Side-chain swaps in a nanobody against a Nocardia primase/polymerase protein

The target was the DNA primase/polymerase bifunctional N-terminal domain-containing protein from Nocardia.

Target sequence, possibly a single domain of the protein: MDVATIWTTRWSPSVWTGAMRLMIELGRQVCALDMPSGIGGTIESAARSKGWTVPVFEYRPGQWLMFATPDRPVAESERRDLRQAGVTALDTGTLELPMPGVNSPYWHRHLHSVRPVPSRSQLVTLVLSETTDSRPE

Starting nanobody, numbered sequentially along the chain: EVQLVESGGGVVQPGGSLRLSCAASGFTLSDYFMAWYRQAAGIERELIASIFGEGLRIYVDSVKGRFTISRDNSENTMYLQMNSLRAEDTGLYYCARSEGLDAPPDYWGQGTLVTVSS

Predicted complex (target, then binder):
Amino acid sequence: MDVATIWTTRWSPSVWTGAMRLMIELGRQVCALDMPSGIGGTIESAARSKGWTVPVFEYRPGQWLMFATPDRPVAESERRDLRQAGVTALDTGTLELPMPGVNSPYWHRHLHSVRPVPSRSQLVTLVLSETTDSRPE
Amino acid sequence: EVQLVESGGGVVQPGGSLRLSCAASGFTLSDYFMAWYRQAAGIERELIASIFGEGLRIYVDSVKGRFTISRDNSENTMYLQMNSLRAEDTGLYYCARSEGLDAPPDYWGQGTLVTVSS
């Protein structure tokens, strides 16, 4: 089973394919976090140690989209703390991306057929625990 | 000086197609999030599509599957291909530039009028 089929099977009907593109409707079954790759690498490593898989798409050098399952709205205080760290939660709209798993230099991590994807709140917690240890001002 | 110039608006029947262009000058289009907004009479401008980088495109629900955003980096120009047009697609279409996914636009074009009527 190729990676694109894992996406469309896991998150039907929110994810589908066009001719050479992956379409991802955010909000119901999948959401994304936009973050610097330094933070993203730390978060992905932490998620992997817990047995999770986090799909990762790099849309600009050093800037990643990390995908999660929605579970609860992001609190306004959390959005503020995320923004201070350079992280944005994406909860709506439809993304059109290159197909995963086909020698794409932009897909760094792929959805796994059996490993769980973390919830959005789990990723937010990881981001905030790794980025908000700065002394309060 | 940053400038954005839209073109390609016109009158079309329901179910028809139009292709809008946004020529950018004063900056490299691929360094920024570029977007199309539309404004119907008496309503605030609404984001309809965005593009960044080699592969990231974003659409709102009302246009997904009907509109395609694209760009040509050698022409420093963004496009919006609009298919299966409906009466509710009537409005002024603006291209806009922003610094990030969650950032408000910092520059706007003048708008191009699209009228969908029988």
């Amino acid at each position: 089973m190729d990676v694109a089929t894992i996406w469309t099977t896991r998150w039907s009907p929110s994810v589908w394919t066009g001719a050479m593109r992956l379409m991802i409707e955010l909000g119901r079954q999948v959401c994304a976090l936009d973050m610097p790759s330094g933070i993203g690498g730390t978060i992905e490593s932490a998620a992997r140690s817990k047995g999770w898989t986090v799909p990762v798409f790099e849309y600009r050098p050093g800037q990643w989209l990390m995908f999660a399952t929605p579970d609860r709205p992001v609190a306004e205080s959390e959005r503020r703390d995320l923004r201070q760290a350079g992280v944005t939660a994406l909860d709506t709209g439809t993304l059109e991306l290159p197909m995963p798993g086909v020698n794409s230099p932009y897909w760094h991590r792929h959805l796994h057929s059996v490993r769980p994807v973390p919830s959005r709140s789990q990723l937010v917690t990881l981001v905030l625990s790794e980025t908000t240890d700065s002394r309060p001002e | 000086e940053v400038q954005l110039v839209e073109s390609g608006g016109g009158v079309v029947q329901p179910g028809g197609s139009l292709r809008l262009s946004c020529a950018a000058s004063g900056f490299t289009l691929s360094d920024y999030f570029m977007a199309w907004y539309r404004q119907a009479a008496g309503i605030e401008r609404e984001l309809i599509a965005s593009i960044f980088g080699e592969g990231l495109r974003i659409y709102v629900d009302s246009v997904k599957g009907r509109f395609t955003i694209s760009r040509d980096n050698s022409e420093n120009t963004m496009y919006l291909q609009m298919n299966s047009l409906r009466a509710e697609d009537t409005g002024l279409y603006y291209c806009a530039r922003s610094e990030g996914l969650d950032a408000p636009p910092d520059y706007w074009g003048q708008g191009t009028l699209v009228t969908v009527s029988s």

All structures and binding outcomes here were predicted by computation, and none came from an assay.

The first design carried Leu101Trp in the binder's CDR3. Its predicted binding trailed that of the starting nanobody, which remained the working design. Leucine had rested against target Asp34 and Leu90. Tryptophan kept both contacts and added a hydrogen bond to Asp34, but neighbouring binder Asp102 lost touch with target Thr88. The bulky ring may have disturbed the loop more than the new bond repaid.

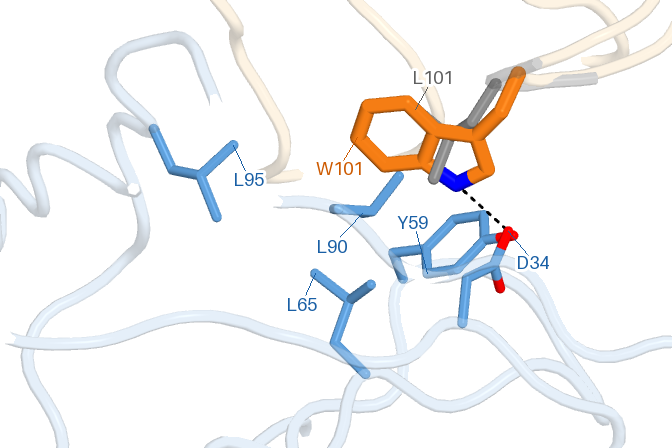
Leu101Trp near target Asp34 and Leu90, with the old side chain gray, the new one orange and target residues blue. Only one of the repeated predictions is pictured each time, with dashes for its possible hydrogen bonds; the text counts only contacts that most of the models share.

The next swap was Tyr59Asn in CDR2. Against the target, this form was predicted to perform far worse than the working design. Binder Tyr59 had made a backbone hydrogen bond with target Thr94, while also packing against and hydrogen-bonding to target Glu96. With asparagine, the binder could not be placed reliably, suggesting that a short amide was a poor substitute for the ring.

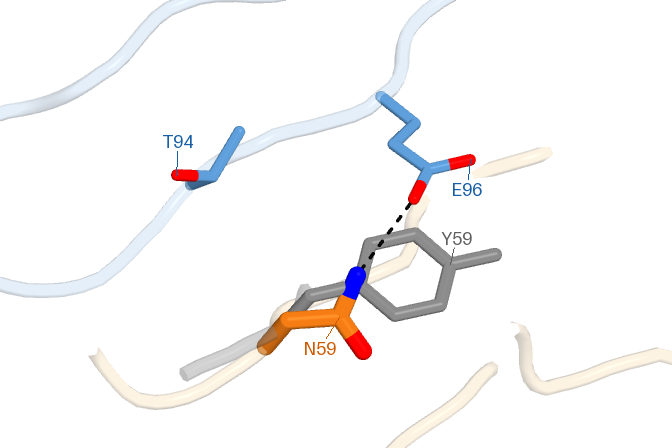
Tyr59Asn beside target Thr94 and Glu96.

Leu56Trp, also in CDR2, was flagged for a possible loss of predicted affinity and was dropped. Leucine had lain against target Tyr59 and Leu97, and tryptophan additionally reached target Phe57, Pro98 and Tyr106. Among other shifts, however, binder Tyr59 lost its hold on target Glu96. Making room for the ring apparently cost contacts elsewhere.

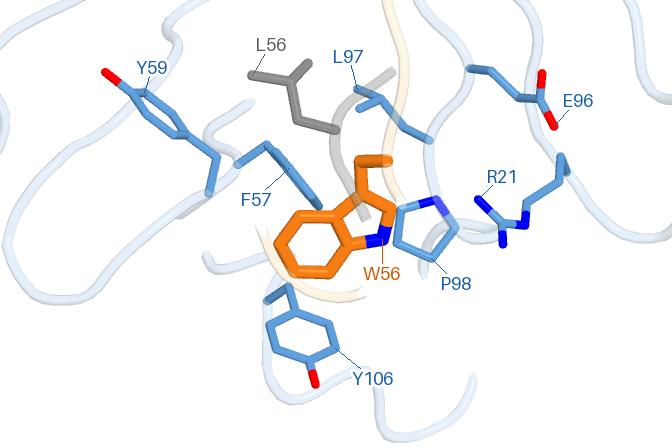
Leu56Trp among target Phe57, Tyr59, Leu97, Pro98 and Tyr106.

With Phe33Ile in CDR1, Phe52Val in CDR2 and Leu101Arg in CDR3, the nanobody was expected to rank above the working design as a binder, and all three swaps were carried forward. Arg101 formed a salt bridge with target Asp34, where leucine had offered only packing, and lay along target Tyr59 and Leu90. Val52 preserved the contacts with target Tyr59 and Arg60, whereas Ile33 gave up target Tyr59 and only grazed Arg60. Binder Leu56 also gained target Leu65 and Leu95. Charge pairing was a plausible contributor, but the swaps came together and none could take sole credit.

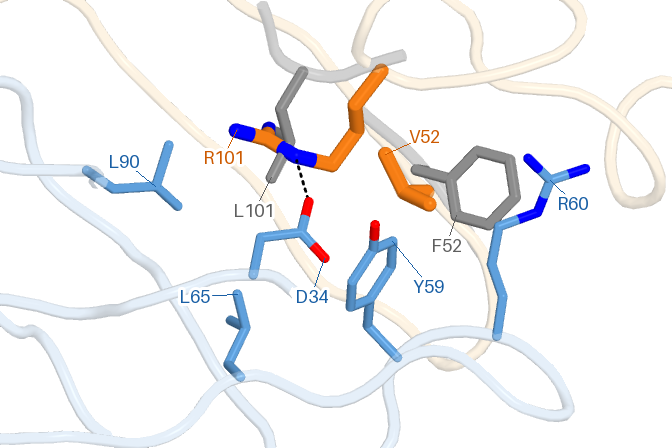
Leu101Arg and Phe52Val with target Asp34, Tyr59, Arg60 and Leu90.

Following Leu56Trp on this new background, the modelled complex showed severely impaired binding. Leucine had been nestled among target Tyr59, Leu65, Leu95 and Leu97, and the tryptophan variant yielded no trustworthy bound arrangement. A snugger fit around this position may explain why the same swap cost more than before.

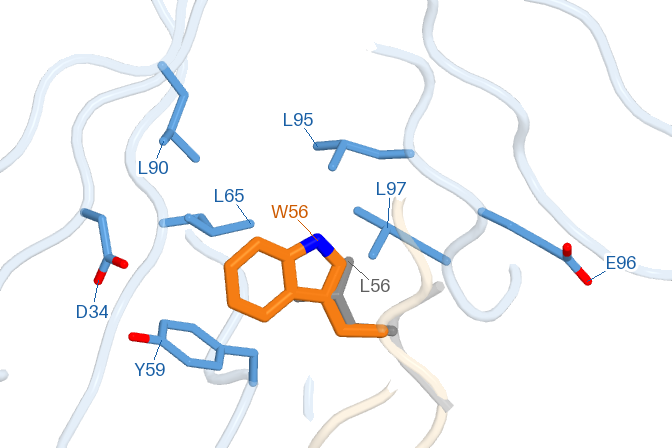
Leu56Trp near target Tyr59, Leu65, Leu95 and Leu97.

Predicted binding by the Arg101Asn variant fell short of the working design's. Asparagine hydrogen-bonded to target Asp34 and Tyr59, but gave up the salt bridge and the contact with target Leu90. This comparison isolated the arginine, whose positive charge and long nonpolar stem seemed to suit an acidic residue beside a hydrophobic one.

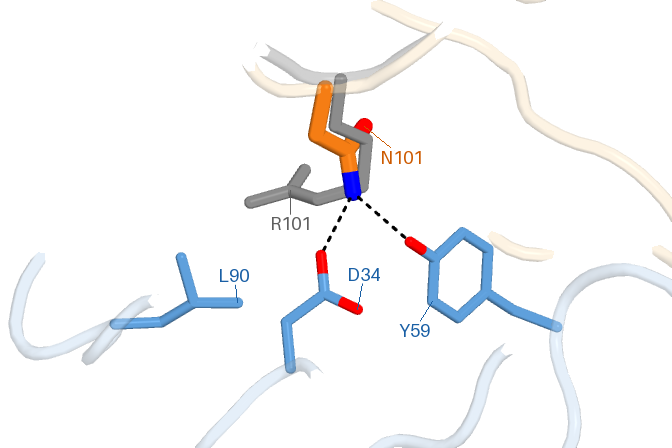
Arg101Asn with target Asp34, Tyr59 and Leu90.

The Leu56Phe form was computed to perform worse against the target than the working design. Phenylalanine retained all of leucine's partners and added target Phe57, so the contacts alone did not explain the loss. Taken with the tryptophan designs, it suggested that this hydrophobic patch accommodated a branched aliphatic chain better than a rigid ring.

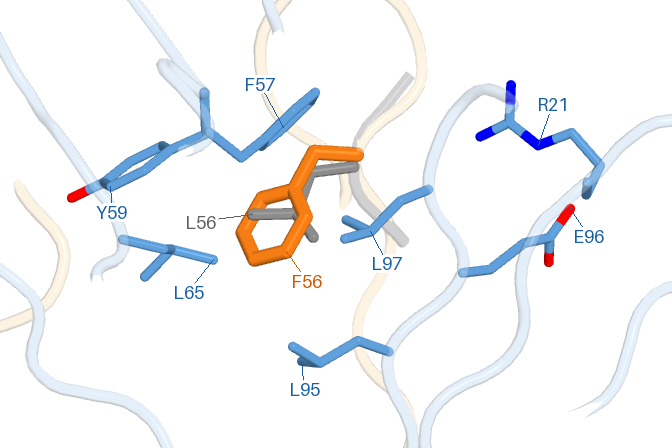
Leu56Phe among target Phe57, Tyr59, Leu65, Leu95 and Leu97.

The next design combined Gly55Leu, Arg57Tyr and Tyr59Asn in CDR2. It was flagged for a possible large loss of predicted affinity and was set aside. Binder Arg57 had held target Glu96 through a backbone hydrogen bond and a salt bridge, whereas tyrosine lay by target Thr92, Gly93 and Leu95. Asn59 found no stable partner. Leu55 lost glycine's backbone bond to target Arg21 and took over the hydrophobic patch from binder Leu56. Backbone pairing with target Glu96 and Thr94 passed from binder positions 57 and 59 to 56 and 58, as though the strand had slipped by a residue. No single swap could be blamed, although Tyr59Asn had already fared badly alone.

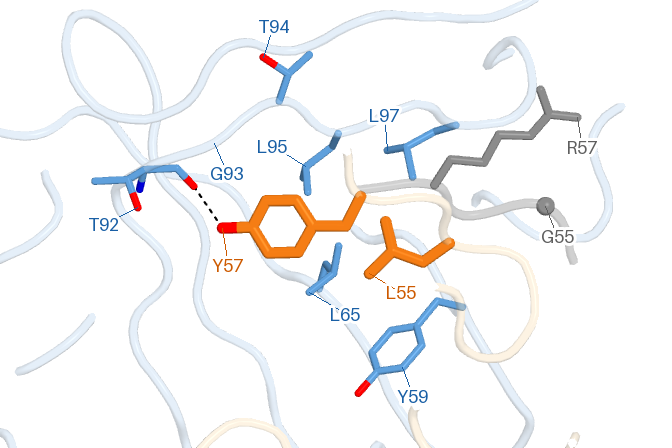
Arg57Tyr and Gly55Leu with target Tyr59, Leu65, Thr92, Gly93, Leu95 and Leu97.

With Gly55Ala, the nanobody was predicted to outrank the working design as a binder, and the swap was kept. Alanine preserved the backbone hydrogen bond to target Arg21 and added packing against target Pro98 and Tyr106, although binder Leu56 lost target Leu65. The methyl group probably filled a small gap, and may also have made the loop less flexible.

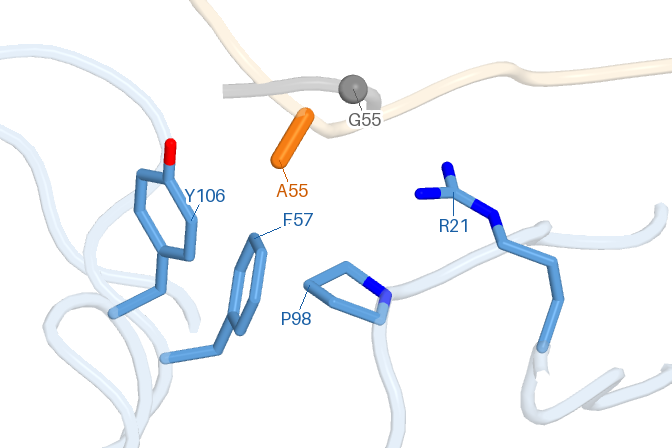
Gly55Ala beside target Arg21, Pro98 and Tyr106.

Following Ile58Val and Tyr59Trp in CDR2, together with Arg101Tyr, the modelled complex showed much weaker binding than with the working design. Val58 left isoleucine's partner, target Leu95, and took over the backbone bond to target Thr94, while Trp59 merely brushed target Thr92 and Gly93. Binder Ala55 lost its contacts, and the strand again appeared to have slipped. Tyr101 packed against target Asp34 but could not form a salt bridge. Either disruption could have contributed.

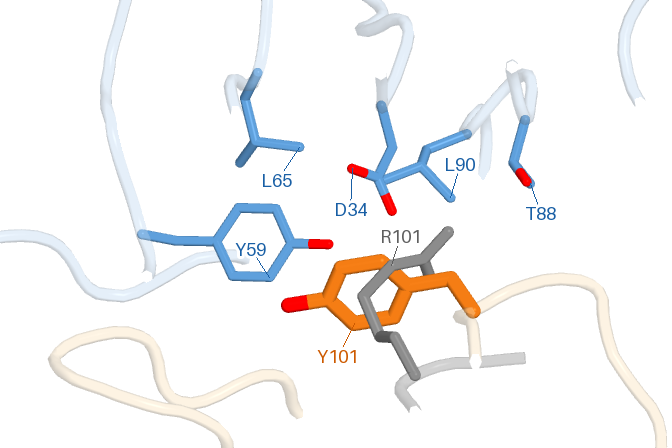
Arg101Tyr near target Asp34, Tyr59 and Leu90.

Computed binding by the Leu56Lys variant lagged far behind the working design's. No dependable placement on the target emerged. Leucine had sat against target Tyr59, Leu95 and Leu97, and burying a charge among such side chains would presumably be costly.

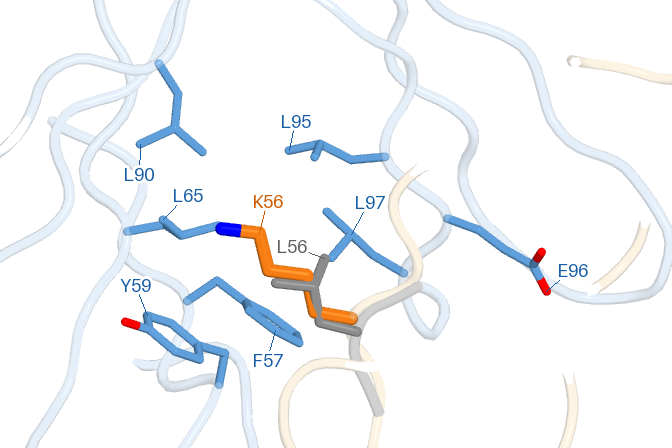
Leu56Lys laid onto the earlier design's pose, near target Tyr59, Leu95 and Leu97.

Against the target, the Gly53Thr form, altered in CDR2, was predicted to perform on a par with the working design, and it was not adopted. Glycine had only skimmed target Tyr59 and Arg60. Threonine packed against both and hydrogen-bonded to the Tyr59 backbone, but binder Asp31, Val52 and Glu99 lost their contacts with Arg60. The gains and losses seemed to cancel.

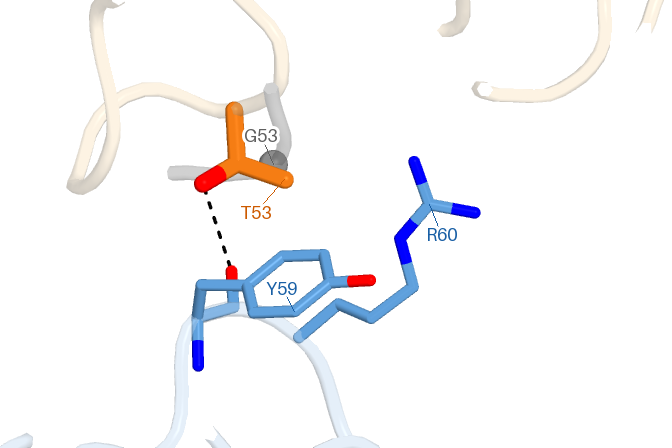
Gly53Thr with target Tyr59 and Arg60.

Glu99Tyr in CDR3 raised a flag for a possible steep drop in predicted affinity relative to the working design. Glutamate had made a backbone hydrogen bond to target Arg60, and the variant could not be positioned with confidence. A backbone contact did not readily explain such sensitivity to the side chain, though the loop's shape may have changed.

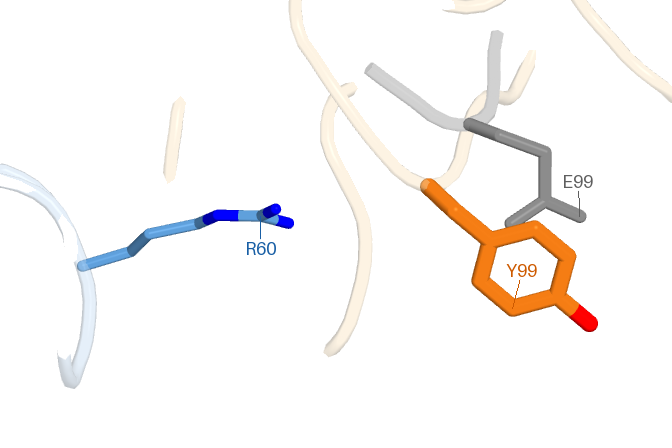
Glu99Tyr beside target Arg60.

With Ala55Val, the nanobody was expected to rank alongside the working design as a binder, so alanine stayed. Valine kept the contacts with target Arg21, Pro98 and Tyr106 and also reached target Phe57 and Tyr59. The site appeared to tolerate the extra bulk without rewarding it.

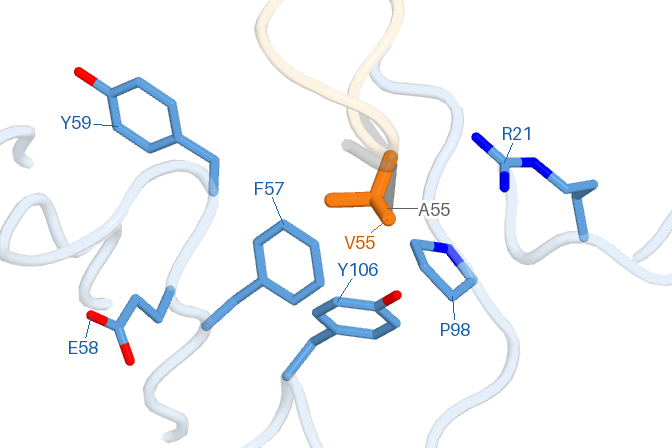
Ala55Val among target Arg21, Phe57, Tyr59, Pro98 and Tyr106.

Following Gly100Arg in CDR3, the modelled complex showed improved binding, and the swap joined the working design. Both glycine and arginine made only glancing contact with target Arg60, so the contacts left this gain unexplained.

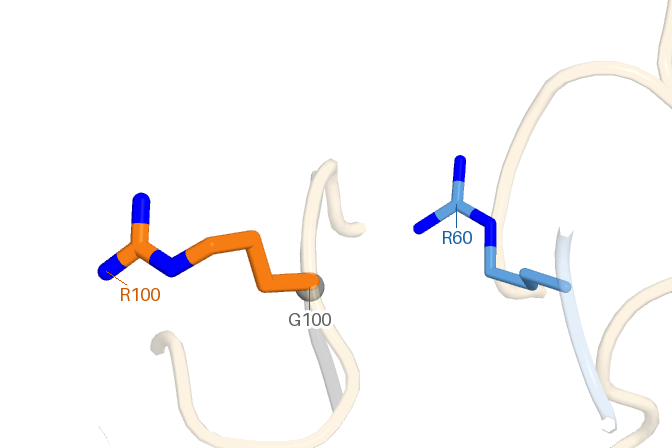
Gly100Arg near target Arg60.

The best design overall carried Phe33Ile, Phe52Val, Gly55Ala, Gly100Arg and Leu101Arg. It was predicted to bind far better than the starting nanobody, and its interface was modelled with confidence.

Final sequence: EVQLVESGGGVVQPGGSLRLSCAASGFTLSDYIMAWYRQAAGIERELIASIVGEALRIYVDSVKGRFTISRDNSENTMYLQMNSLRAEDTGLYYCARSERRDAPPDYWGQGTLVTVSS

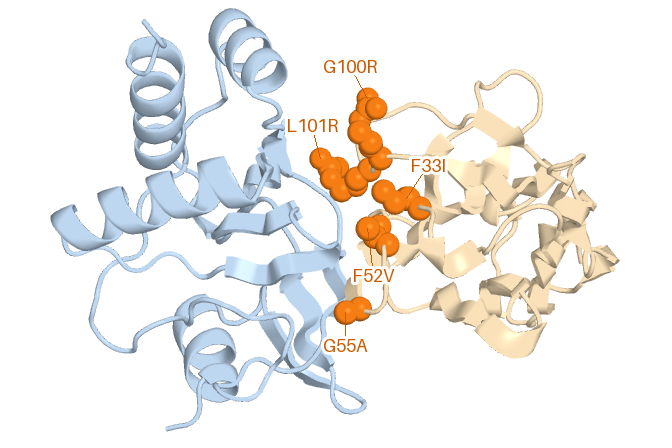
The whole final complex, with the target pale blue, the binder pale orange and the side chains that differ from the start as orange spheres.

The predictions favored a binder whose CDR2 ran along a target strand, with binder Arg57 and Tyr59 pairing through the backbone with target Glu96 and Thr94. On the binder, they favored tyrosine at 59, leucine at 56 for the hydrophobic patch around target Tyr59, Leu95 and Leu97, and a small nonpolar residue, alanine or valine, at 55. Positive side chains met the target's acidic ones: binder Arg101 with Asp34, Arg57 with Glu96 and framework Lys64 with Glu25, though only position 101 was varied alone. Keeping binder Glu99 and placing arginine at 100 were also favored, for less clear reasons. The changes to avoid were an aromatic ring or lysine at 56, asparagine at 59 or 101, and combinations that pushed CDR2 out of register, even when they offered new contacts.